# Side-chain requirements for a nanobody against an oomycete SGNH hydrolase-type esterase domain

The site posed the problem of covering a largely helical surface on which aromatic and aliphatic side chains lay among amides and carboxylates. A binder had to bury the nonpolar patches without stranding the polar groups between them. The target was an SGNH hydrolase-type esterase domain-containing protein from Oomycota, possibly represented by a single domain, and the binder was a 116-residue nanobody.

Target sequence: MDGWQRCRITDVLGVRNSPRWLVDYALPTFETEIKMQYAPTLVTVFLGANDAALTTGPNARQHVPLDEFRENLVHIIRSITPLLPPRAKILLITPPAVIDSTRSNGDRSNDAAGEYARACVDVASAENVAVVDLHTYFNSNYPVEGERKAFFSDGLHLSAQGNYVTAQLIEAAMNRILDAVDLAHIGGLQLPGFQSLPLAT

Starting nanobody: QVQLVESGGGLVQPGGRLRLSCAASGFTESIILVQWYRQSPGTERELVAAIIMRTGETDYGDSVKGRFTISRDNAKTTVYLEMNSLKPEDTATYYCSALTFEENYWGRGTQVTVSS

Backbone model:
Amino acid sequence: MDGWQRCRITDVLGVRNSPRWLVDYALPTFETEIKMQYAPTLVTVFLGANDAALTTGPNARQHVPLDEFRENLVHIIRSITPLLPPRAKILLITPPAVIDSTRSNGDRSNDAAGEYARACVDVASAENVAVVDLHTYFNSNYPVEGERKAFFSDGLHLSAQGNYVTAQLIEAAMNRILDAVDLAHIGGLQLPGFQSLPLAT
Amino acid sequence: QVQLVESGGGLVQPGGRLRLSCAASGFTESIILVQWYRQSPGTERELVAAIIMRTGETDYGDSVKGRFTISRDNAKTTVYLEMNSLKPEDTATYYCSALTFEENYWGRGTQVTVSS
Repeated sequence: MDGWQRCRITDVLGVRNSPRWLVDYALPTFETEIKMQYAPTLVTVFLGANDAALTTGPNARQHVPLDEFRENLVHIIRSITPLLPPRAKILLITPPAVIDSTRSNGDRSNDAAGEYARACVDVASAENVAVVDLHTYFNSNYPVEGERKAFFSDGLHLSAQGNYVTAQLIEAAMNRILDAVDLAHIGGLQLPGFQSLPLAT
Repeated sequence: QVQLVESGGGLVQPGGRLRLSCAASGFTESIILVQWYRQSPGTERELVAAIIMRTGETDYGDSVKGRFTISRDNAKTTVYLEMNSLKPEDTATYYCSALTFEENYWGRGTQVTVSS
């Protein structure tokens, strides 16, 4: 039960208090209305950061075993797919990197987030959906922790720079998987997470 | 060939000024973000300044706020770091980096030494 509740569809990072409740509301009514209102061209699934909470730390209640997380992702994708128009695309977004030196309480780790990011990538491949691998992107481009810190406000949540970079990666992925008509539809909806991610001042 | 070339480093007295340049060439993708980092021997590399290339929005490390200014030229091929009121603790190798969709590129660094 807890593992399923933690696999939620969210919009792009930086949409505040955002739409975990899109998944948490009564599924048939709310999900259907949101999809029809958006001319359902794209669904982003950005899950797993909480599921990767360490079992020995203060957030162990959030932990979902890795195999259960994989199954939950597959289940979400397969539950959503029949509800979408034939042209609609699903985009998975992995957990981002974690700055280990900020996690002295033992709630998260970069290695654990990586395991769940790998699961997202594996599920995307198996289910033939697109993925943005944030964990690999930040760790490969900023292998030294001091370099990565700029992208995370408290070592766990994305900073303004982190959100901007993430939004650019998602936009690039959208440009690869959607045609011009579908991109115009999404642009007309003006998704909040993509358009106004400031740098922290 | 993708290149980032830093210049403008040198020896300067406390209270002095320097202007660093980071010239980008050979890029086939848009540059998302340019950052200046610095590193002294025995320390971790620390963020000095960042600029979002599309919007011109900037950010600064706490130790340099109000003294350093990052900017870009109109052609968006060169990024500058104007360093004012320099202190001995600003002594470091300064590196620029340019992040694209695929990867982050680093320059080789330029030395800044602030000594009386």

All structures and outcomes here came from computation, and no affinity was measured. Numbering runs sequentially along each chain and follows no antibody scheme. Each round altered the template, meaning the best nanobody so far, and was judged against it.

## 1. F101->E and E103->Q

Predicted binding was improved by F101->E and E103->Q in CDR3, and this variant became the template. F101 had rested against target Q168 and A172, whereas E101 lay against L169 and A172 and formed a salt bridge with R176. Residue 103 only grazed target N141 in either form. The salt bridge may have helped, but neither substitution was tested alone.

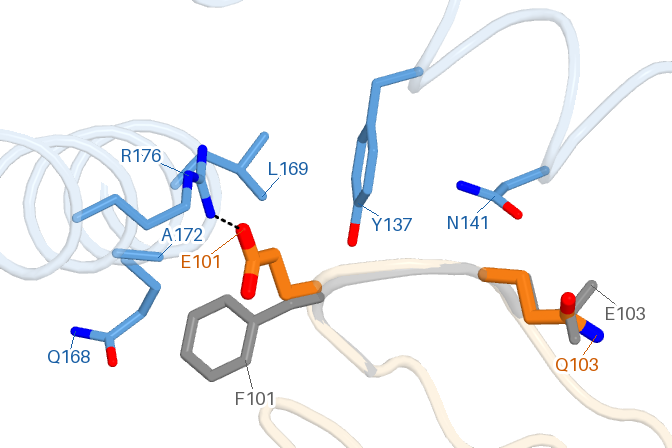
F101->E and E103->Q near target Q168, L169, A172, R176 and N141, with old side chains in gray, new ones in orange and target residues in blue. In every panel, a dashed line is a polar contact in that particular model; some don't hold up in repeat predictions, and the text doesn't count them.

## 2. D59->A

The CDR2 substitution D59->A brought a large predicted loss. D59 had formed a hydrogen bond with target Q161, which a methyl side chain cannot do, and the variant could not be placed reliably on the target. The carboxylate may have helped to orient the binder.

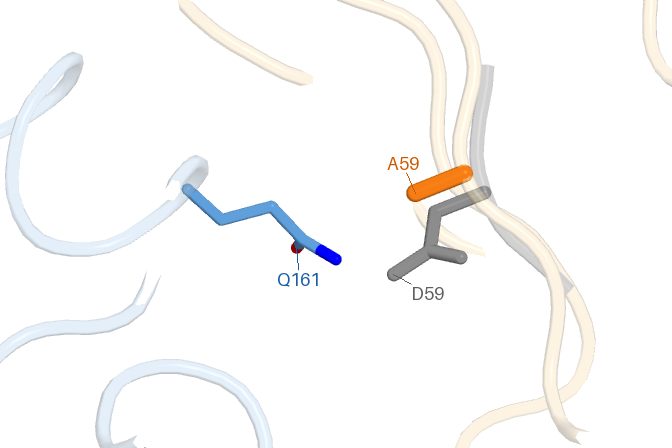
D59->A beside target Q161.

## 3. L33->F

L33->F, in CDR1, was predicted to be severely damaging. Leucine had contacted target F151, and the ring also reached Y164 and V165. Binder R45 and L47 gained contacts with target E147 and A150, but R54 lost its hydrogen bond to Y164, L99 left N141 and E101 left L169. The added bulk probably displaced neighboring loops.

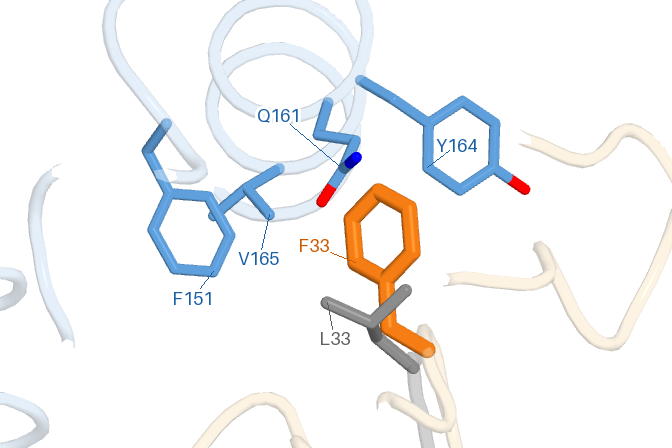
L33->F among target F151, Y164 and V165.

## 4. N104->D

With N104->D in CDR3, predicted binding was sharply reduced. N104 had nestled against target N141 and Y142, hydrogen-bonding to N141 through its backbone and also to Y142. No dependable complex emerged for the variant. Aspartate has nearly the same shape, so its charge or its lack of an amide donor was the likely difficulty.

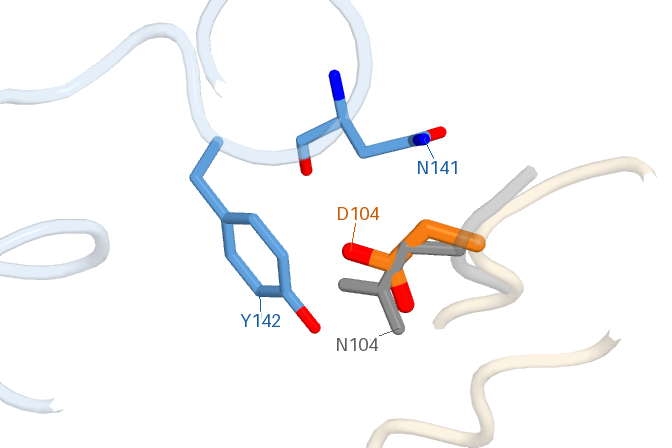
N104->D overlaid on the template's pose, with target N141 and Y142.

## 5. I32->V

A large predicted loss followed I32->V in CDR1. Isoleucine had touched target Y164 and Q168, but valine reached only Y164. Although binder L47 met target A150, E101 lost L169, A172 and its salt bridge to R176. Removing one carbon thus appeared to unsettle CDR3 as well.

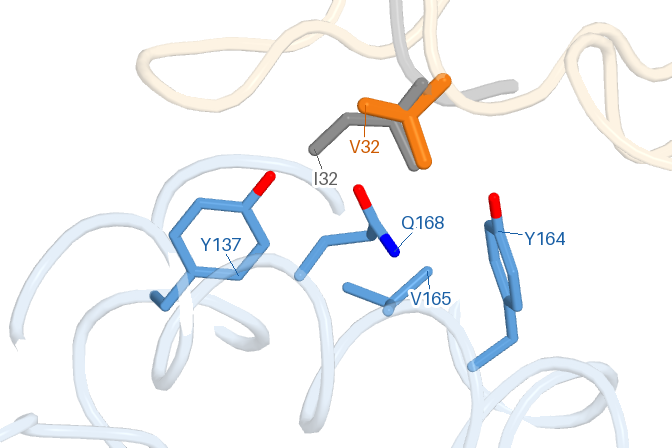
I32->V near target Y164 and Q168.

## 6. R54->Q

R54->Q in CDR2 left predicted binding essentially unchanged, and the template was retained. Glutamine preserved the hydrogen bond to target Y164, suggesting that a positive charge was unnecessary here. Binder T55 gained contact with Y164, while the hydrogen bonds from Y37 to the target E147 backbone and from D59 to Q161 disappeared.

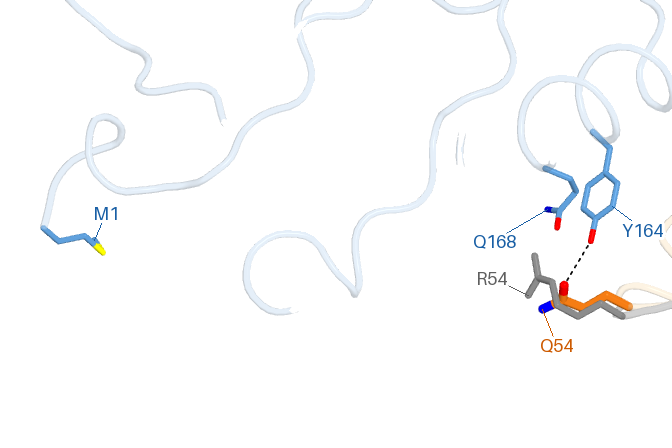
R54->Q with target Y164 and Q168.

## 7. L99->F

Predicted binding was greatly reduced by L99->F in CDR3. Leucine had sat among target Y137, N141, Y142 and V165, and the variant's placement became uncertain. This pocket was probably too confined for a rigid ring.

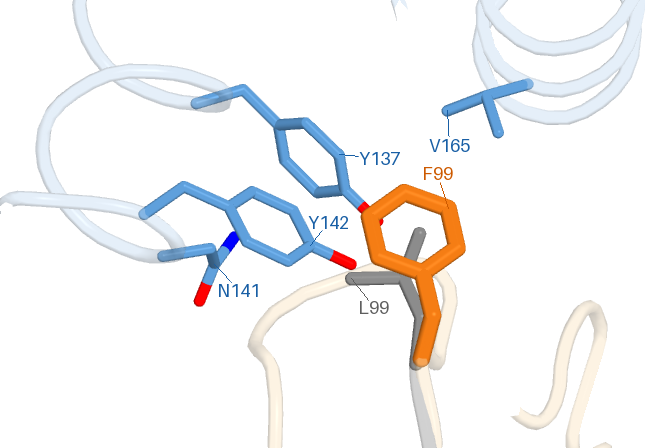
L99->F overlaid on the template's pose, among target Y137, N141, Y142 and V165.

## 8. I32->S

The substitution I32->S was predicted to be highly damaging. Serine offered little nonpolar surface to replace isoleucine's contacts with target Y164 and Q168, and no reliable binding geometry was found. Together with round 5, this suggested that the position needed isoleucine's reach.

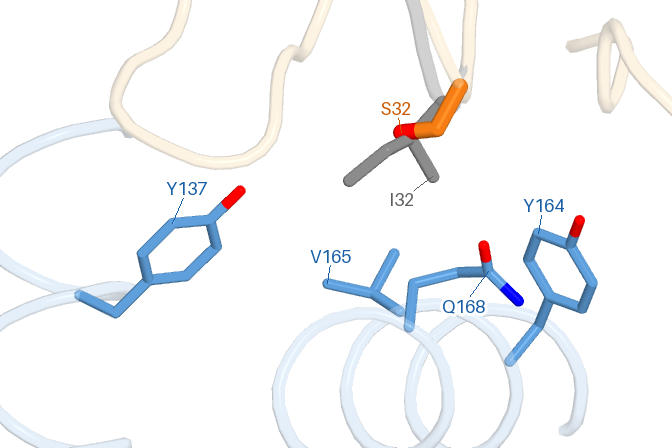
I32->S overlaid on the template's pose, near target Y164 and Q168.

## 9. V34->I

V34->I in CDR1 gave a predicted gain and was carried forward. Neither side chain touched the target consistently, although framework L47 now met target A150. That contact had also appeared in the losses of rounds 3 and 5, so it was an incomplete explanation. This position usually faces the nanobody core, where fuller packing may have adjusted the binding face.

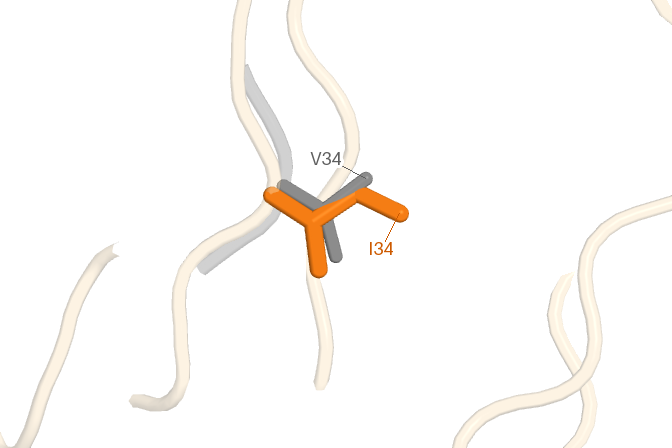
V34->I, with no target residue close enough to be drawn.

## 10. R54->S and T100->N

Combining R54->S in CDR2 with T100->N in CDR3 produced a large predicted loss. S54 still hydrogen-bonded to target Y164, and N100 kept the backbone hydrogen bond to Y137. The contacts did not explain the result, and neither substitution could be singled out.

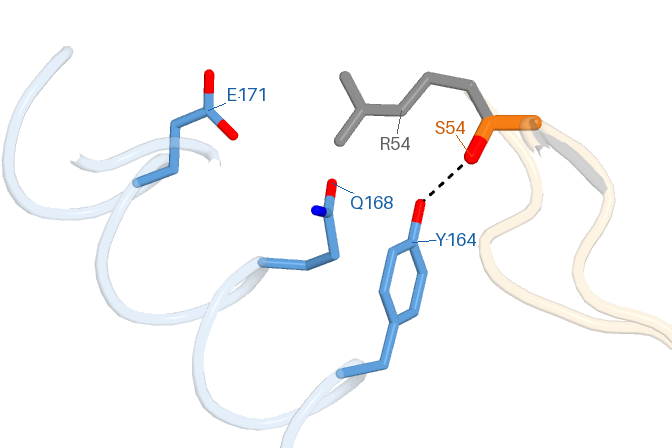
R54->S near target Y164, Q168 and E171.

## 11. N104->G

After N104->G, predicted binding was strongly reduced. Glycine retained the backbone hydrogen bond to target N141 but gave up the packing against N141 and Y142. A hydrogen bond gained between binder Q35 and target Q161 did not compensate. Taken with round 4, this pointed to a need for the neutral side chain as well as the backbone.

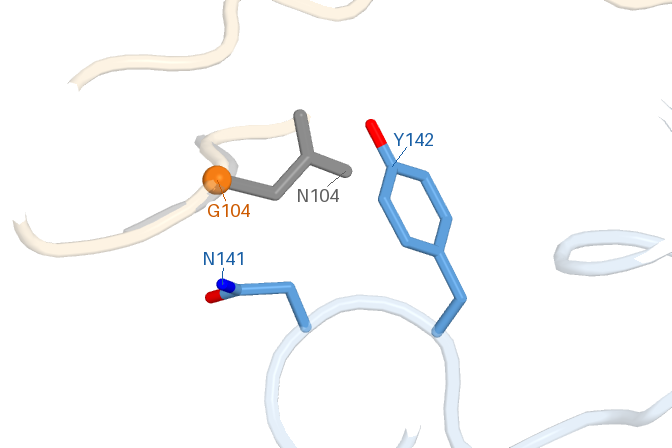
N104->G beside target N141 and Y142.

## 12. E101->V

E101->V was predicted to be advantageous, and the variant became the template. Valine kept the contacts with target L169 and A172 while giving up the salt bridge to R176, and binder D59 lost its hydrogen bond to Q161. Both polar interactions were therefore dispensable in this model. A compact, uncharged side chain plausibly suited the aliphatic patch better than a carboxylate, which is costly to strip of water.

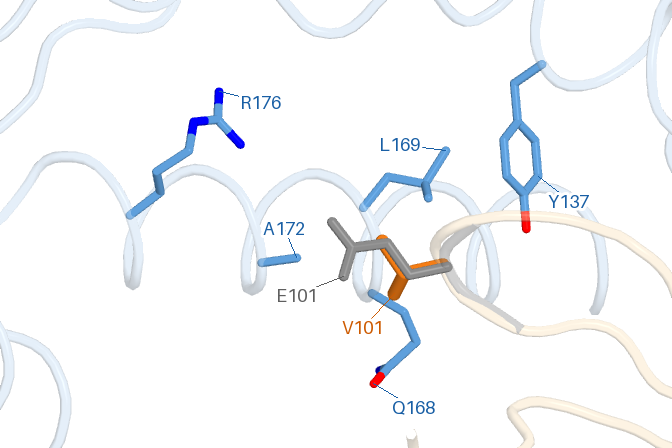
E101->V near target L169, A172 and R176.

## 13. I52->R and E102->T

A large predicted loss accompanied I52->R in CDR2 and E102->T in CDR3. I52 had leaned on target Y164, while E102 had only brushed Y137 and N141. The variant could not be positioned with confidence. A long, charged side chain at a nonpolar contact was a plausible cause, but the two effects were not separated.

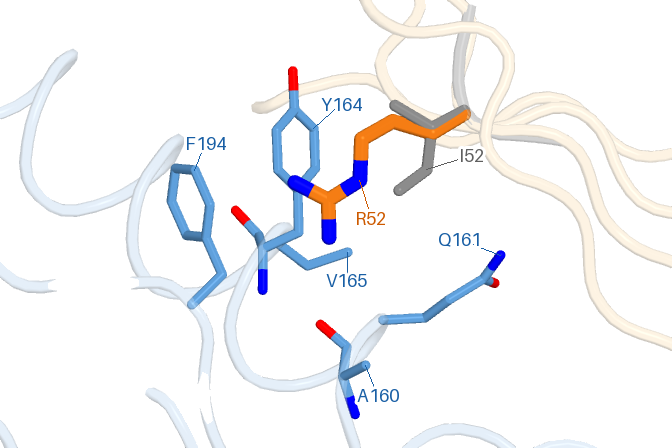
I52->R overlaid on the template's pose, near target Q161, Y164 and V165.

## 14. I32->Y and E57->I

I32->Y and E57->I together reduced predicted binding substantially. Y32 kept target Q168 but lost Y164, and in CDR2, I57 lacked glutamate's marginal contact with Q161. Binder D59 regained Q161 and L99 reached F151, but V101 left L169 and A172. As in round 5, altering position 32 coincided with displacement of residue 101, although E57->I may have contributed.

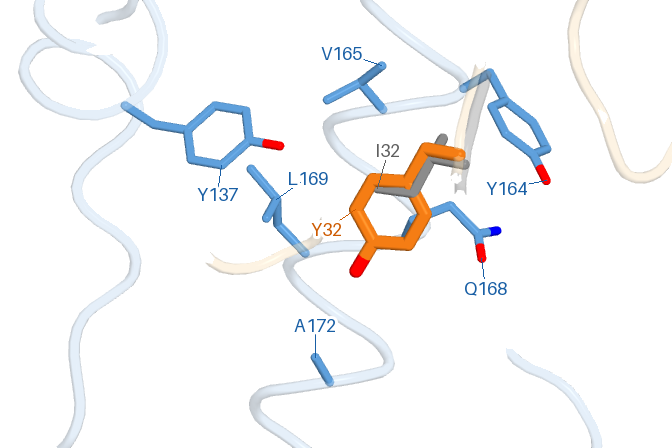
I32->Y among target Y164, Q168, L169 and A172.

## 15. Q35->W and V101->D

The pairing of Q35->W in CDR1 with V101->D was predicted to be very damaging. In the template, Q35 lay against target Y142 and hydrogen-bonded to it, while V101 covered L169 and A172. The variant had no trustworthy docked arrangement. Tryptophan may have crowded Y142, or aspartate may have held its charge closer to the aliphatic patch than the longer glutamate had.

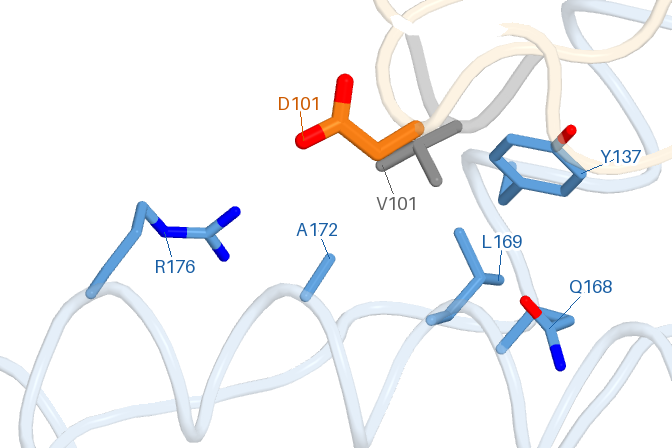
V101->D near target L169, A172 and R176.

## 16. L99->F

Repeated on the current template, L99->F gave a large predicted loss. Leucine had still occupied the pocket formed by target Y137, N141, Y142 and V165, and phenylalanine again left the complex poorly defined. The intervening substitutions had apparently made no room for the ring.

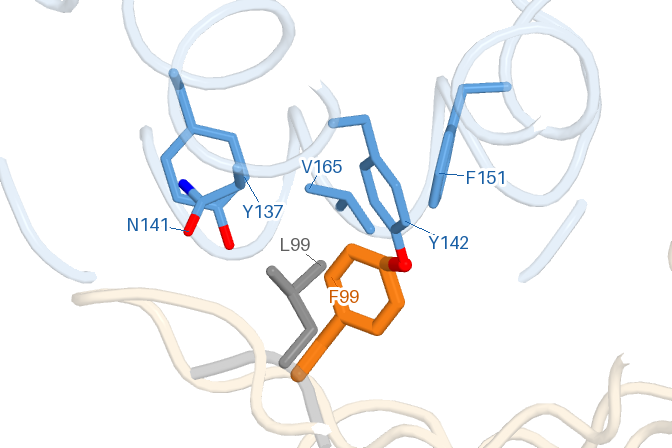
L99->F with target Y137, N141, Y142, F151 and V165.

## 17. V101->T

V101->T was predicted to be tolerated, with no clear gain or loss, so valine was kept. Threonine maintained the contacts with target L169 and A172. Because both residues are small and beta-branched, shape seemed to matter more here than strict hydrophobicity.

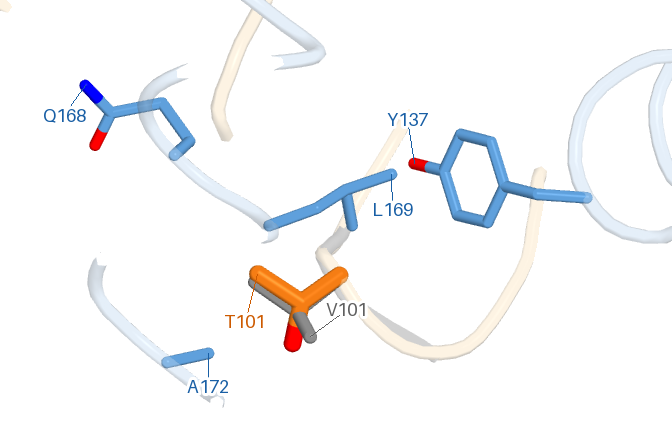
V101->T beside target L169 and A172.

## The resulting design and the target's preferences

The best design came from round 12 and differed from the start by V34->I, F101->V and E103->Q. Its predicted binding was greatly improved overall, and its interface was modelled with confidence.

Final nanobody: QVQLVESGGGLVQPGGRLRLSCAASGFTESIILIQWYRQSPGTERELVAAIIMRTGETDYGDSVKGRFTISRDNAKTTVYLEMNSLKPEDTATYYCSALTVEQNYWGRGTQVTVSS

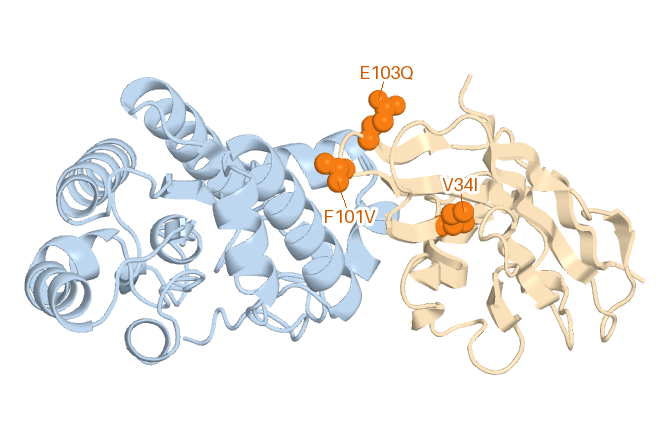
The final complex, with the target in pale blue, the binder in pale orange and side chains that differ from the start as orange spheres.

The predictions favored closely fitted aliphatic side chains: binder L99 among target Y137, N141, Y142 and V165, I32 against Y164 and Q168, and valine or threonine at 101 over L169 and A172. Isoleucine was preferred to valine at 34, away from the target. Binder N104 was best left as a neutral amide against N141 and Y142, and position 54 accepted arginine or glutamine.

Other contacts persisted without being tested individually. Binder I52 met target Y164, Q35 hydrogen-bonded to Y142, and the T100 backbone bonded to Y137. In the framework, Y37, R45 and W106 surrounded target E147, with R45 forming a salt bridge, while E44 engaged V144 and G146 and L47 met A150.

The predictions disfavored phenylalanine at binder positions 33 and 99, smaller residues at 32, and aspartate or glycine at 104. They also disfavored alanine in place of D59, even though its hydrogen bond was absent from the final model. Overall, they rewarded a close steric fit more consistently than extra contacts or a salt bridge to target R176.